Mutations in a nanobody designed against an OmpW family protein

Target, an OmpW family protein from Pseudomonadota: MAQDRVGIKQGDVLLRVRTIAVVPTGRNGPILPALPTESVDVGHSVVPEIDLTYMATNHIGFELIAATSRHEIATVGPGTKNVGNIITTWVLPPTLTAQYHFNPKAKVRPYVGAGVNLTVFWNAFSTRALEAVAGRTPVQLPTSVGWALQAGTDIDISKKFFVNIDVKYLDVGTRARLFSAGLGLQRVQVDVNPVVVGVGLGVRL

Starting nanobody (the binder), numbered sequentially along the chain: DVQLQASGGGSVQAGGSLRLSCVASQNISKYKLVGWYRQVPGSQRERVALILVEYINYAGSVEGRFTISRDNAKNSIYLQMNNLKPEDSAVYYCRATRYGSYWGQGTQVTVSS

Predicted complex (target, then binder):
């Protein structure tokens, strides 16, 4: 049986669920003022992601993206390399992109996009490993606003369902404040700047 | 909790040396952040030197003249002070930090012109 409707058109609403790998790529600053030769490294995470895309034209869509991921932050440097993870935080970067979809009537539909993210760091704590070394250390990670770039493709598998591959780069950075009982206030610039790679399944609503 | 006993202070002429010692009441090896601080009357207590794990840091005014060390076998923290200046006169306190901070009682250092 030949399918007589494939692709997307103006007015369509697309819902996708992805599994994503959130891979930080940024270079982080020194821990100031006490540890200028030491820095941090942000670990990767694998989580689900949900998004909703509205096609404003046959080619132009707007996508709202939500996910949250847990990341561990470790010290790096010659003096602190054996301390390990010092901060655990959840990262929530709601992202809005505008997308251009190539070949909207085709089964295989690549797209590119650009947009903005607003990233909230929540449930941020110093680890027991840090506190055993430097005392109680409440942590503040201020909200970040940045840009986003996106490329991906949808591939129809039926009239209603499709698979998705997506890659994003998010401009995400914050100046962490560590209120260490042993060291006093320490600041470190944390430039997460993740590459986010996902695969998923979508449905046309 | 740890109790810290500082000793080794005294009076010296400018250019002289002193070695401060701080003995802990229990195994000091589990205290990864240790240090020496000093206080002149009427001023805030200031950092002189610290050891954080393997990282050693000195205040700019003492770098090259003072050396902090620790001897876990003797439960002790040391501060070797060389080429002393009158500005180094203060009460010197040792500190050990784990989840909380613990201070020694202080030892007076007086450097004469």
């Amino acid at each position: 049986m030949a399918q007589d409707r494939v692709g997307i058109k103006q007015g369509d609403v697309l819902l996708r669920v992805r599994t994503i790998a959130v891979v930080p790529t940024g270079r982080n600053g020194p821990i100031l003022p006490a540890l200028p030769t030491e820095s941090v490294d942000v670990g990767h995470s694998v989580v689900p992601e949900i998004d909703l895309t509205y096609m404003a034209t046959n080619h132009i869509g707007f996508e709202l993206i939500a996910a949250t991921s847990r990341h561990e932050i470790a010290t790096v440097g010659p003096g602190t390399k054996n301390v390990g993870n010092i901060i655990t935080t959840w990262v929530l970067p709601p992202t809005l992109t505008a997308q251009y979809h190539f070949n909207p009537k085709a089964k295989v539909r690549p797209y590119v996009g650009a947009g903005v993210n607003l990233t909230v760091f929540w449930n941020a704590f110093s680890t027991r490993a840090l506190e055993a070394v430097a005392g109680r250390t409440p942590v503040q990670l201020p909200t970040s606003v940045g840009w986003a770039l996106q490329a991906g493709t949808d591939i129809d598998i039926s009239k209603k369902f499709f698979v998705n591959i997506d890659v994003k780069y998010l401009d995400v950075g914050t100046r962490a404040r560590l209120f260490s009982a042993g060291l006093g206030l320490q600041r470190v610039q944390v430039d997460v700047n993740p590459v986010v790679v996902g695969v998923g399944l979508g449905v046309r609503l | 909790d740890v109790q810290l006993q500082a000793s080794g202070g005294g009076s010296v002429q400018a250019g002289g040396s002193l070695r401060l010692s701080c003995v802990a009441s229990q195994n000091i090896s589990k205290y990864k952040l240790v240090g020496w601080y000093r206080q002149v009357p009427g001023s805030q207590r200031e950092r002189v030197a610290l050891i954080l794990v393997e990282y050693i840091n000195y205040a700019g005014s003492v770098e090259g003249r003072f050396t902090i060390s620790r001897d876990n076998a003797k439960n002790s923290i040391y501060l070797q002070m060389n080429n002393l200046k009158p500005e180094d006169s203060a009460v010197y306190y040792c500190r050990a930090t784990r989840y909380g901070s613990y201070w020694g009682q202080g030892t007076q250092v007086t450097v004469s012109s």

All structures and binding effects described here were computed rather than measured, and may be mistaken.

Candidate 1. Mutation of glutamate 54 to phenylalanine, in the binder's CDR2, was predicted to be unfavorable for binding. Glu54 had only grazed target Pro78 and Gly79, and with the ring in its place the binder could not be positioned reliably. Such faint contacts did not explain the loss. The starting sequence remained the working design.

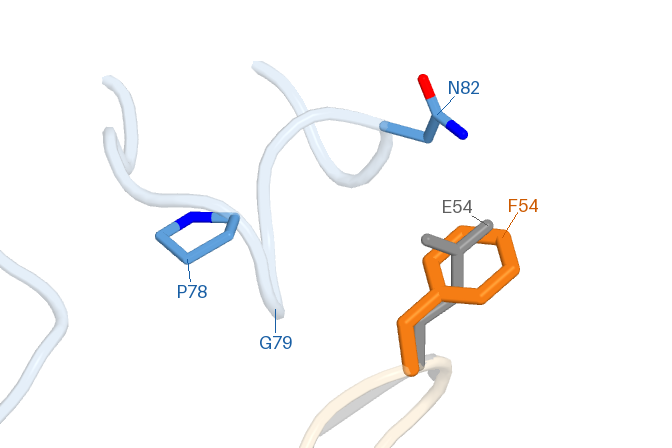
Glutamate 54 to phenylalanine (old side chain gray, new orange), with target Pro78, Gly79 and Asn82 (blue). Each close-up shows one of several predicted models, with close polar atoms joined by dashes; only those that persist from model to model count as bonds in the text.

Candidate 2. This variant combined leucine 50 to methionine and leucine 52 to valine in CDR2. The predicted verdict was an improved binder, which became the working design. Met50 packed against target Leu183, which Leu50 had scarcely reached, while Val52 kept target Leu35 and exchanged Val133 for Leu183. Binder Val53, Glu54 and Tyr55 gained packing, although Tyr55 and Arg98 lost hydrogen bonds to the target backbone. A better hydrophobic fit was plausible, but neither mutation could be credited alone.

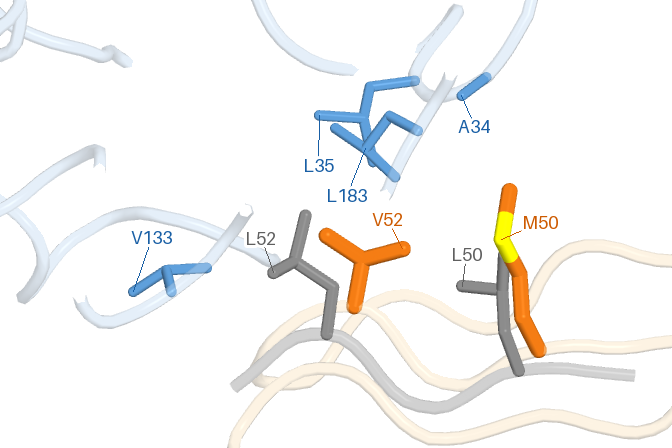
Leucine 50 to methionine and leucine 52 to valine, with target Ala34, Leu35, Val133 and Leu183.

Candidate 3. Judged against the new working design, glutamate 54 to phenylalanine conferred essentially no change in predicted binding and was not kept. Both residues packed on target Gly79 and formed a backbone-to-backbone hydrogen bond with it; phenylalanine also reached Lys81. A main-chain bond needs no particular side chain, which may explain the tolerance in this background.

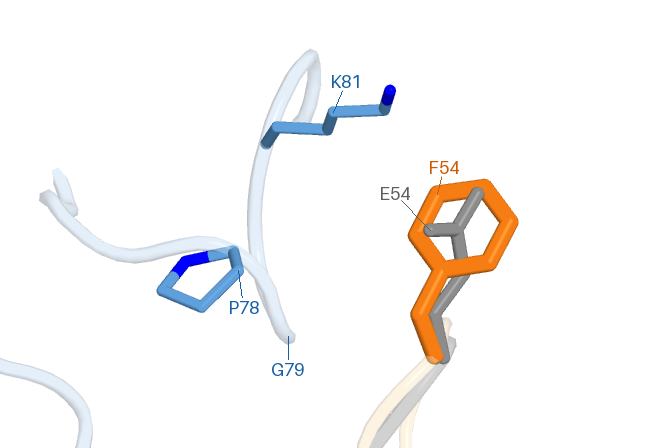
Glutamate 54 to phenylalanine, with target Pro78, Gly79 and Lys81.

Candidate 4. Once methionine 50 was changed to glutamine, the binder was predicted to be neither tighter nor weaker. Packing on target Leu183 gave way to glancing contact with Gly182 and Leu183, suggesting that the methionine contact contributed little by itself. Met50 was retained.

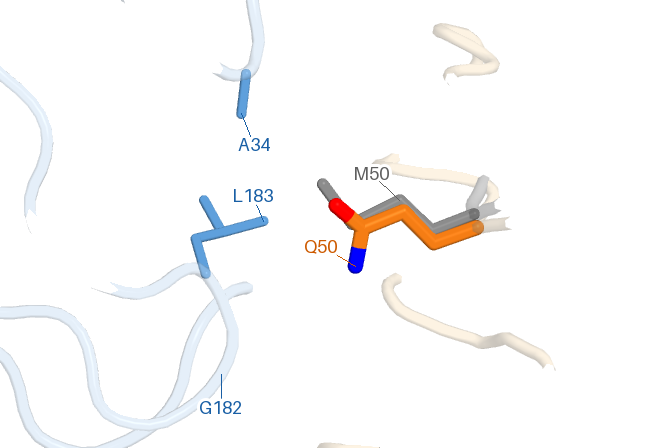
Methionine 50 to glutamine, with target Ala34, Gly182 and Leu183.

Candidate 5. Tyrosine 99 to leucine, in CDR3, was computed to be unfavorable for binding and was discarded. Tyr99 had lain against helical target residues Glu131 and Ala132, with a main-chain hydrogen bond to Glu131. Leucine merely brushed Glu131, Gly135 and Arg136, although binder Arg98 recovered its backbone bond to target Gly135. Hydrophobicity alone apparently could not replace the broad ring.

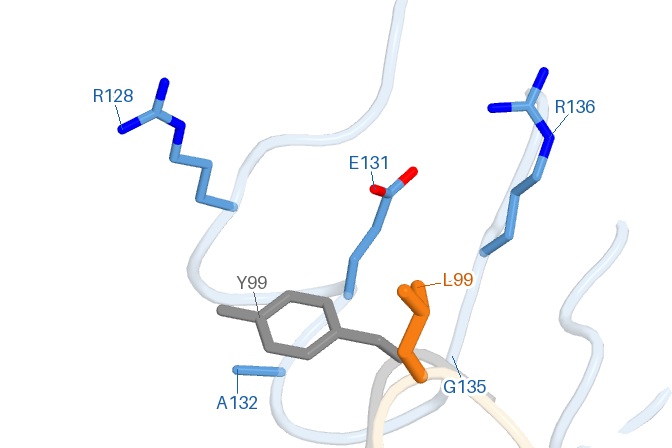
Tyrosine 99 to leucine, with target Arg128, Glu131, Ala132, Gly135 and Arg136.

Candidate 6. For tyrosine 99 to glutamine, the modelled verdict was an impaired binder, and tyrosine stayed. Glutamine made only marginal contact with target Gly135 and Arg136. Binder Thr97 and Arg98 also lost their packing on target Ala134 and Ala132, respectively, so the ring may have helped seat the surrounding loop.

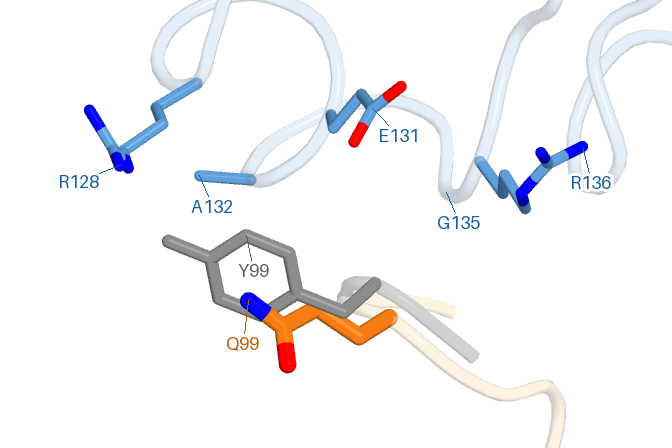
Tyrosine 99 to glutamine, with target Arg128, Glu131, Ala132, Gly135 and Arg136.

Candidate 7. Relative to the working design, threonine 97 to asparagine in CDR3 left predicted binding about the same and was not adopted. Packing on target Ala134 became light contact with Val133, Ala134, Gly135 and Gly182. Binder Arg98 gained a backbone bond to target Gly135, while binder Arg95 and Tyr99 lost theirs to target Ala181 and Glu131. The site seemed to accommodate either small, uncharged polar residue.

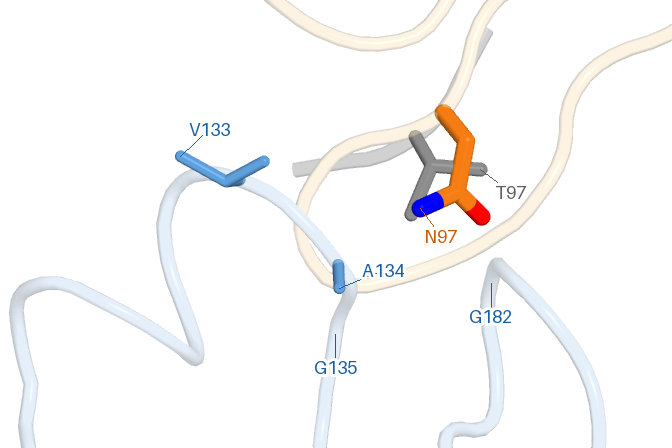
Threonine 97 to asparagine, with target Val133, Ala134, Gly135 and Gly182.

Candidate 8. With methionine 50 to isoleucine and valine 53 to methionine introduced in CDR2, the binder was predicted to be weaker, and both were dropped. Ile50 hardly reached target Leu183, and Met53 kept target Val133 but traded Val83 for Thr80. Binder Glu54 lost its hold on target Gly79, and binder Tyr55 left target Pro36 to form hydrogen bonds with Thr37 and Glu38. The new bonds apparently did not offset the losses, which could not be assigned to either mutation.

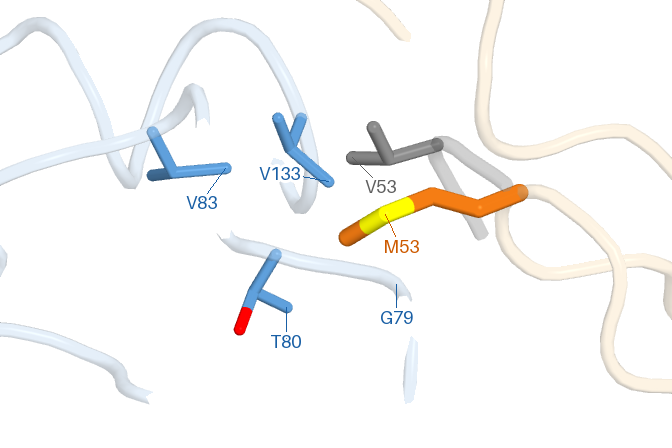
Valine 53 to methionine, with target Gly79, Thr80, Val83 and Val133.

Candidate 9. Lysine 32 to arginine, in CDR1, was predicted to be favorable for binding and entered the working design. Lysine had packed on target Val133, whereas arginine lightly touched Lys81, Asn82, Val83 and Val133. Binder Arg98 lost its packing on target Ala132. Arginine keeps the positive charge while offering more reach and hydrogen-bond donors, but these contacts did not account for the gain.

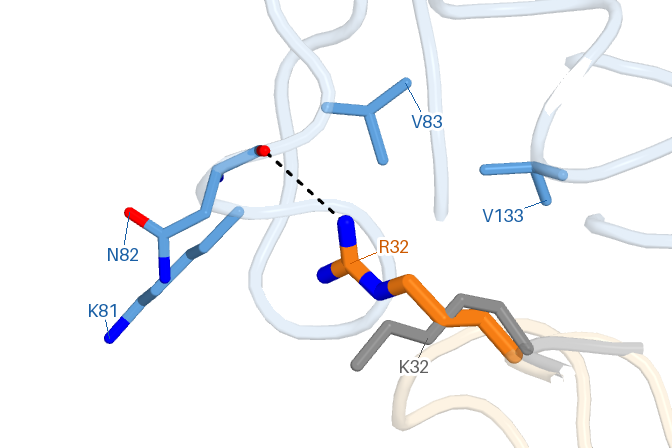
Lysine 32 to arginine, with target Lys81, Asn82, Val83 and Val133.

Candidate 10. For leucine 33 to methionine in CDR1, the computed verdict was an impaired binder, so leucine was kept. Both side chains packed on target Ala134, Gly182 and Leu183, leaving no lost contact to blame. Branched leucine may have fitted this nonpolar patch better than the more flexible methionine.

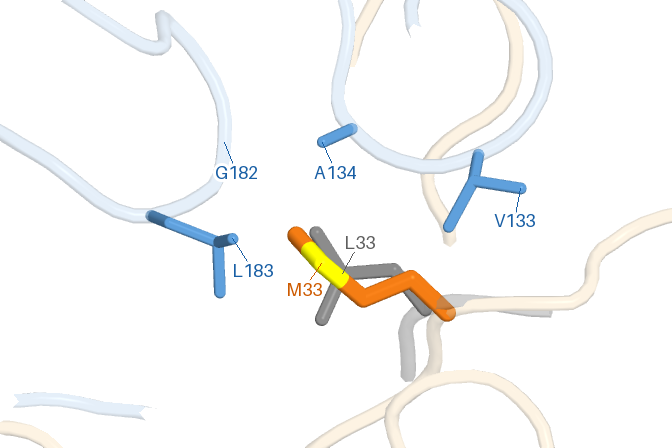
Leucine 33 to methionine, with target Val133, Ala134, Gly182 and Leu183.

Candidate 11. Against the working design, serine 101 to leucine in CDR3 conferred improved predicted binding and was carried forward. Serine had made no persistent contact, whereas leucine packed on target Ala181. Binder Leu33 gained packing on target Val133, and binder Arg95 packed on target Gly182 while losing its hydrogen bond to the Ala181 backbone. The added nonpolar contact probably outweighed that bond.

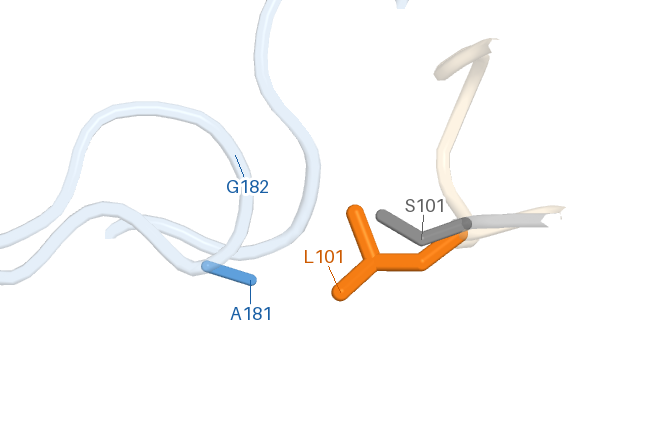
Serine 101 to leucine, with target Ala181 and Gly182.

Candidate 12. Once valine 53 to glycine and leucine 101 to serine were introduced, the binder was predicted to be much weaker, and the pair was rejected. Val53 had packed among target Gly79, Thr80, Val83 and Val133, and Leu101 on Ala181; the variant had no dependable binding arrangement. Because earlier designs had docked with Ser101, removal of the valine side chain was the likelier cause of that uncertainty.

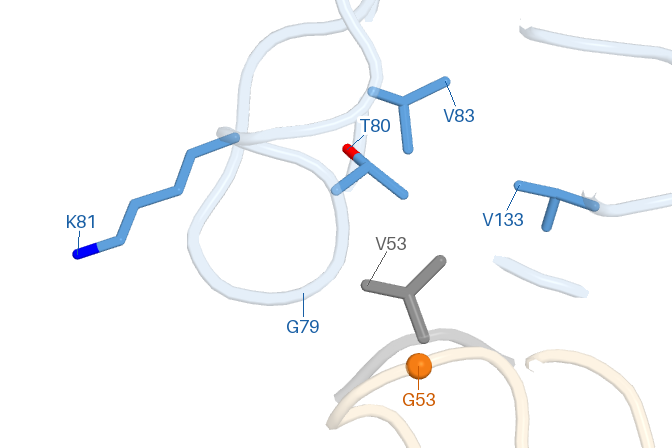
Valine 53 to glycine, with target Gly79, Thr80, Lys81, Val83 and Val133.

Candidate 13. Tyrosine 99 to aspartate was modelled as strongly unfavorable for binding and was not retained. Tyrosine had packed on target Arg128, Glu131 and Ala132, but aspartate held no lasting contact. Besides lacking the ring, as leucine and glutamine did, it brought a negative charge near Glu131, which may explain the larger penalty.

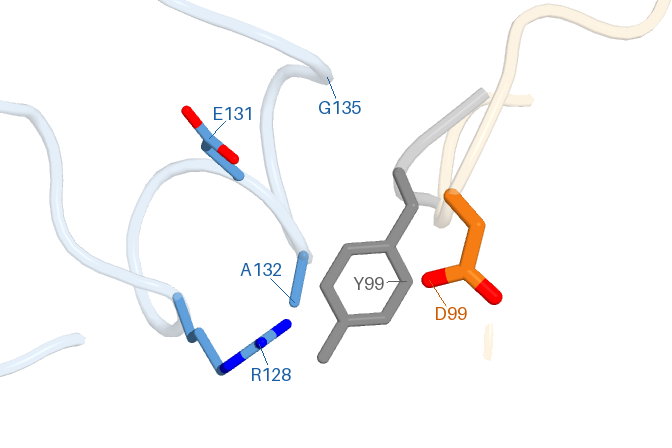
Tyrosine 99 to aspartate, with target Arg128, Glu131, Ala132 and Gly135.

Candidate 14. This variant paired leucine 33 to tyrosine with methionine 50 to alanine. The predicted verdict was a severely impaired binder, and the working design stood. Both original residues had packed on target Leu183, with Leu33 also covering Val133, Ala134 and Gly182. No reliable complex emerged. Crowding by tyrosine or a gap left by alanine could have been responsible, but the effects were not separated.

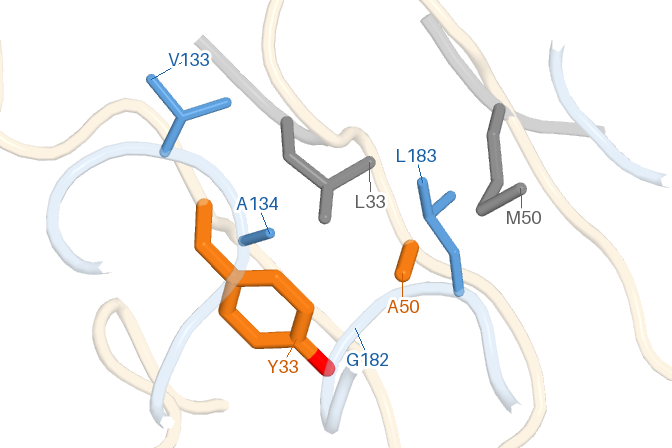
Leucine 33 to tyrosine and methionine 50 to alanine, with target Val133, Ala134, Gly182 and Leu183.

Candidate 15. Compared with the working design, tyrosine 55 to histidine in CDR2 diminished predicted binding and was set aside. Tyrosine had spanned target loop residues Leu35, Pro36 and Thr37. Histidine packed only on Leu35 and added a hydrogen bond to the Ala34 backbone, while binder Leu33 lost target Val133. The larger ring's coverage appeared to be worth more than the new bond.

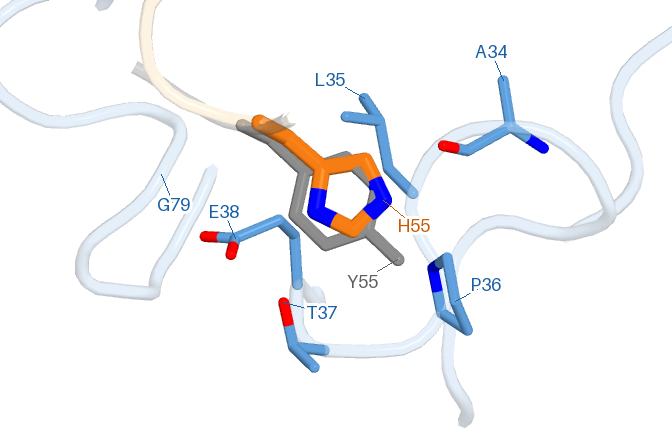
Tyrosine 55 to histidine, with target Ala34, Leu35, Pro36, Thr37 and Glu38.

Candidate 16. With threonine 97 changed to aspartate, the binder was expected to be far weaker, and threonine stayed. Thr97 had rested on target Ala134, and the variant could not be placed with confidence. Since similarly sized asparagine had been tolerated earlier, the likely problem was a charge against a nonpolar surface.

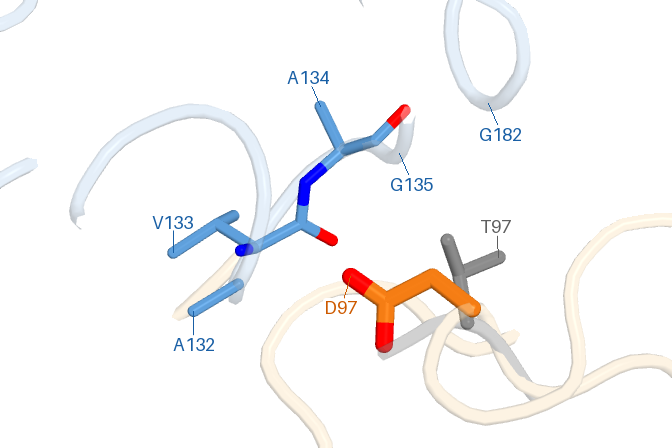
Threonine 97 to aspartate, with the variant overlaid on the earlier design's pose, near target Ala132, Val133, Ala134, Gly135 and Gly182.

Candidate 17. Valine 53 to tyrosine together with tyrosine 99 to histidine was predicted to be highly unfavorable for binding, and neither was kept. Val53 had nestled against target Val83 and Val133, and Tyr99 against the helix from Arg128 to Ala132. The variant's placement was uncertain. Excess bulk at 53, a smaller ring at 99, or both may have contributed.

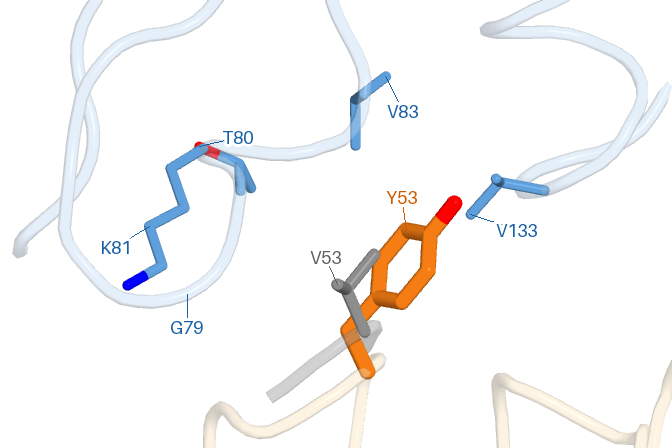
Valine 53 to tyrosine, with target Gly79, Thr80, Lys81, Val83 and Val133.

Candidate 18. For tyrosine 55 to lysine, the computed verdict was a greatly impaired binder, and the mutation was discarded. No trustworthy docking was obtained. A flexible, charged chain was presumably a poorer substitute than histidine for the flat ring that had covered target Leu35, Pro36 and Thr37.

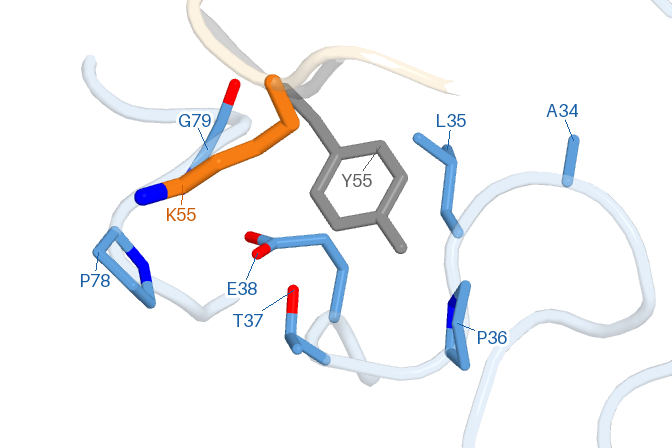
Tyrosine 55 to lysine, with the variant overlaid on the earlier design's pose, near target Ala34 to Glu38, Pro78 and Gly79.

The best design was candidate 11, carrying lysine 32 to arginine, leucine 50 to methionine, leucine 52 to valine and serine 101 to leucine. It was predicted to bind far better than the starting nanobody, with a confidently modelled interface.

Final sequence: DVQLQASGGGSVQAGGSLRLSCVASQNISKYRLVGWYRQVPGSQRERVAMIVVEYINYAGSVEGRFTISRDNAKNSIYLQMNNLKPEDSAVYYCRATRYGLYWGQGTQVTVSS

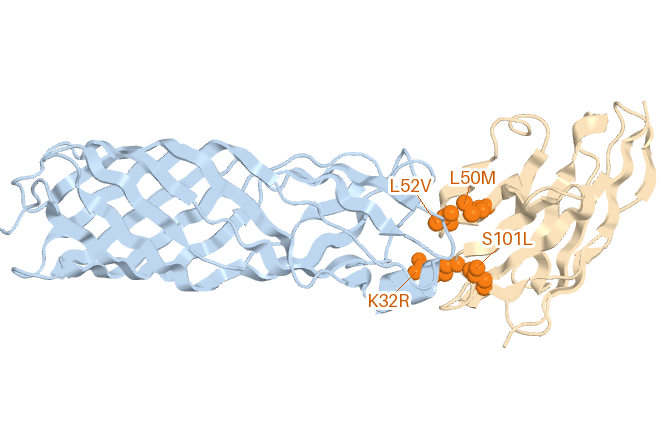
The final complex, with the target pale blue, the binder pale orange and the side chains that differ from the start as orange spheres.

The predictions favored compact hydrophobic side chains on this target's nonpolar surface: binder Leu33 on target Val133, Ala134, Gly182 and Leu183; Val52 on Leu35 and Leu183; Val53 between the Gly79 loop and Val133; and Leu101 on Ala181. They also favored tyrosines at binder positions 55 and 99, covering the target's Leu35 loop and Glu131 helix. Arginine was preferred to lysine at 32, and in the final model binder Arg32, Glu54, Asn57 and Arg95 formed hydrogen bonds with the target backbone at Lys81, Gly79, Ala34 and Gly182, respectively.

Position 97 accepted a small, uncharged residue, 50 took methionine or glutamine, and 54 tolerated phenylalanine after the CDR2 changes. The predictions disfavored aspartate at 97 or 99, lysine at 55, smaller replacements for either tyrosine, and methionine at 33. On evidence from paired mutations only, they also argued against shrinking or enlarging Val53.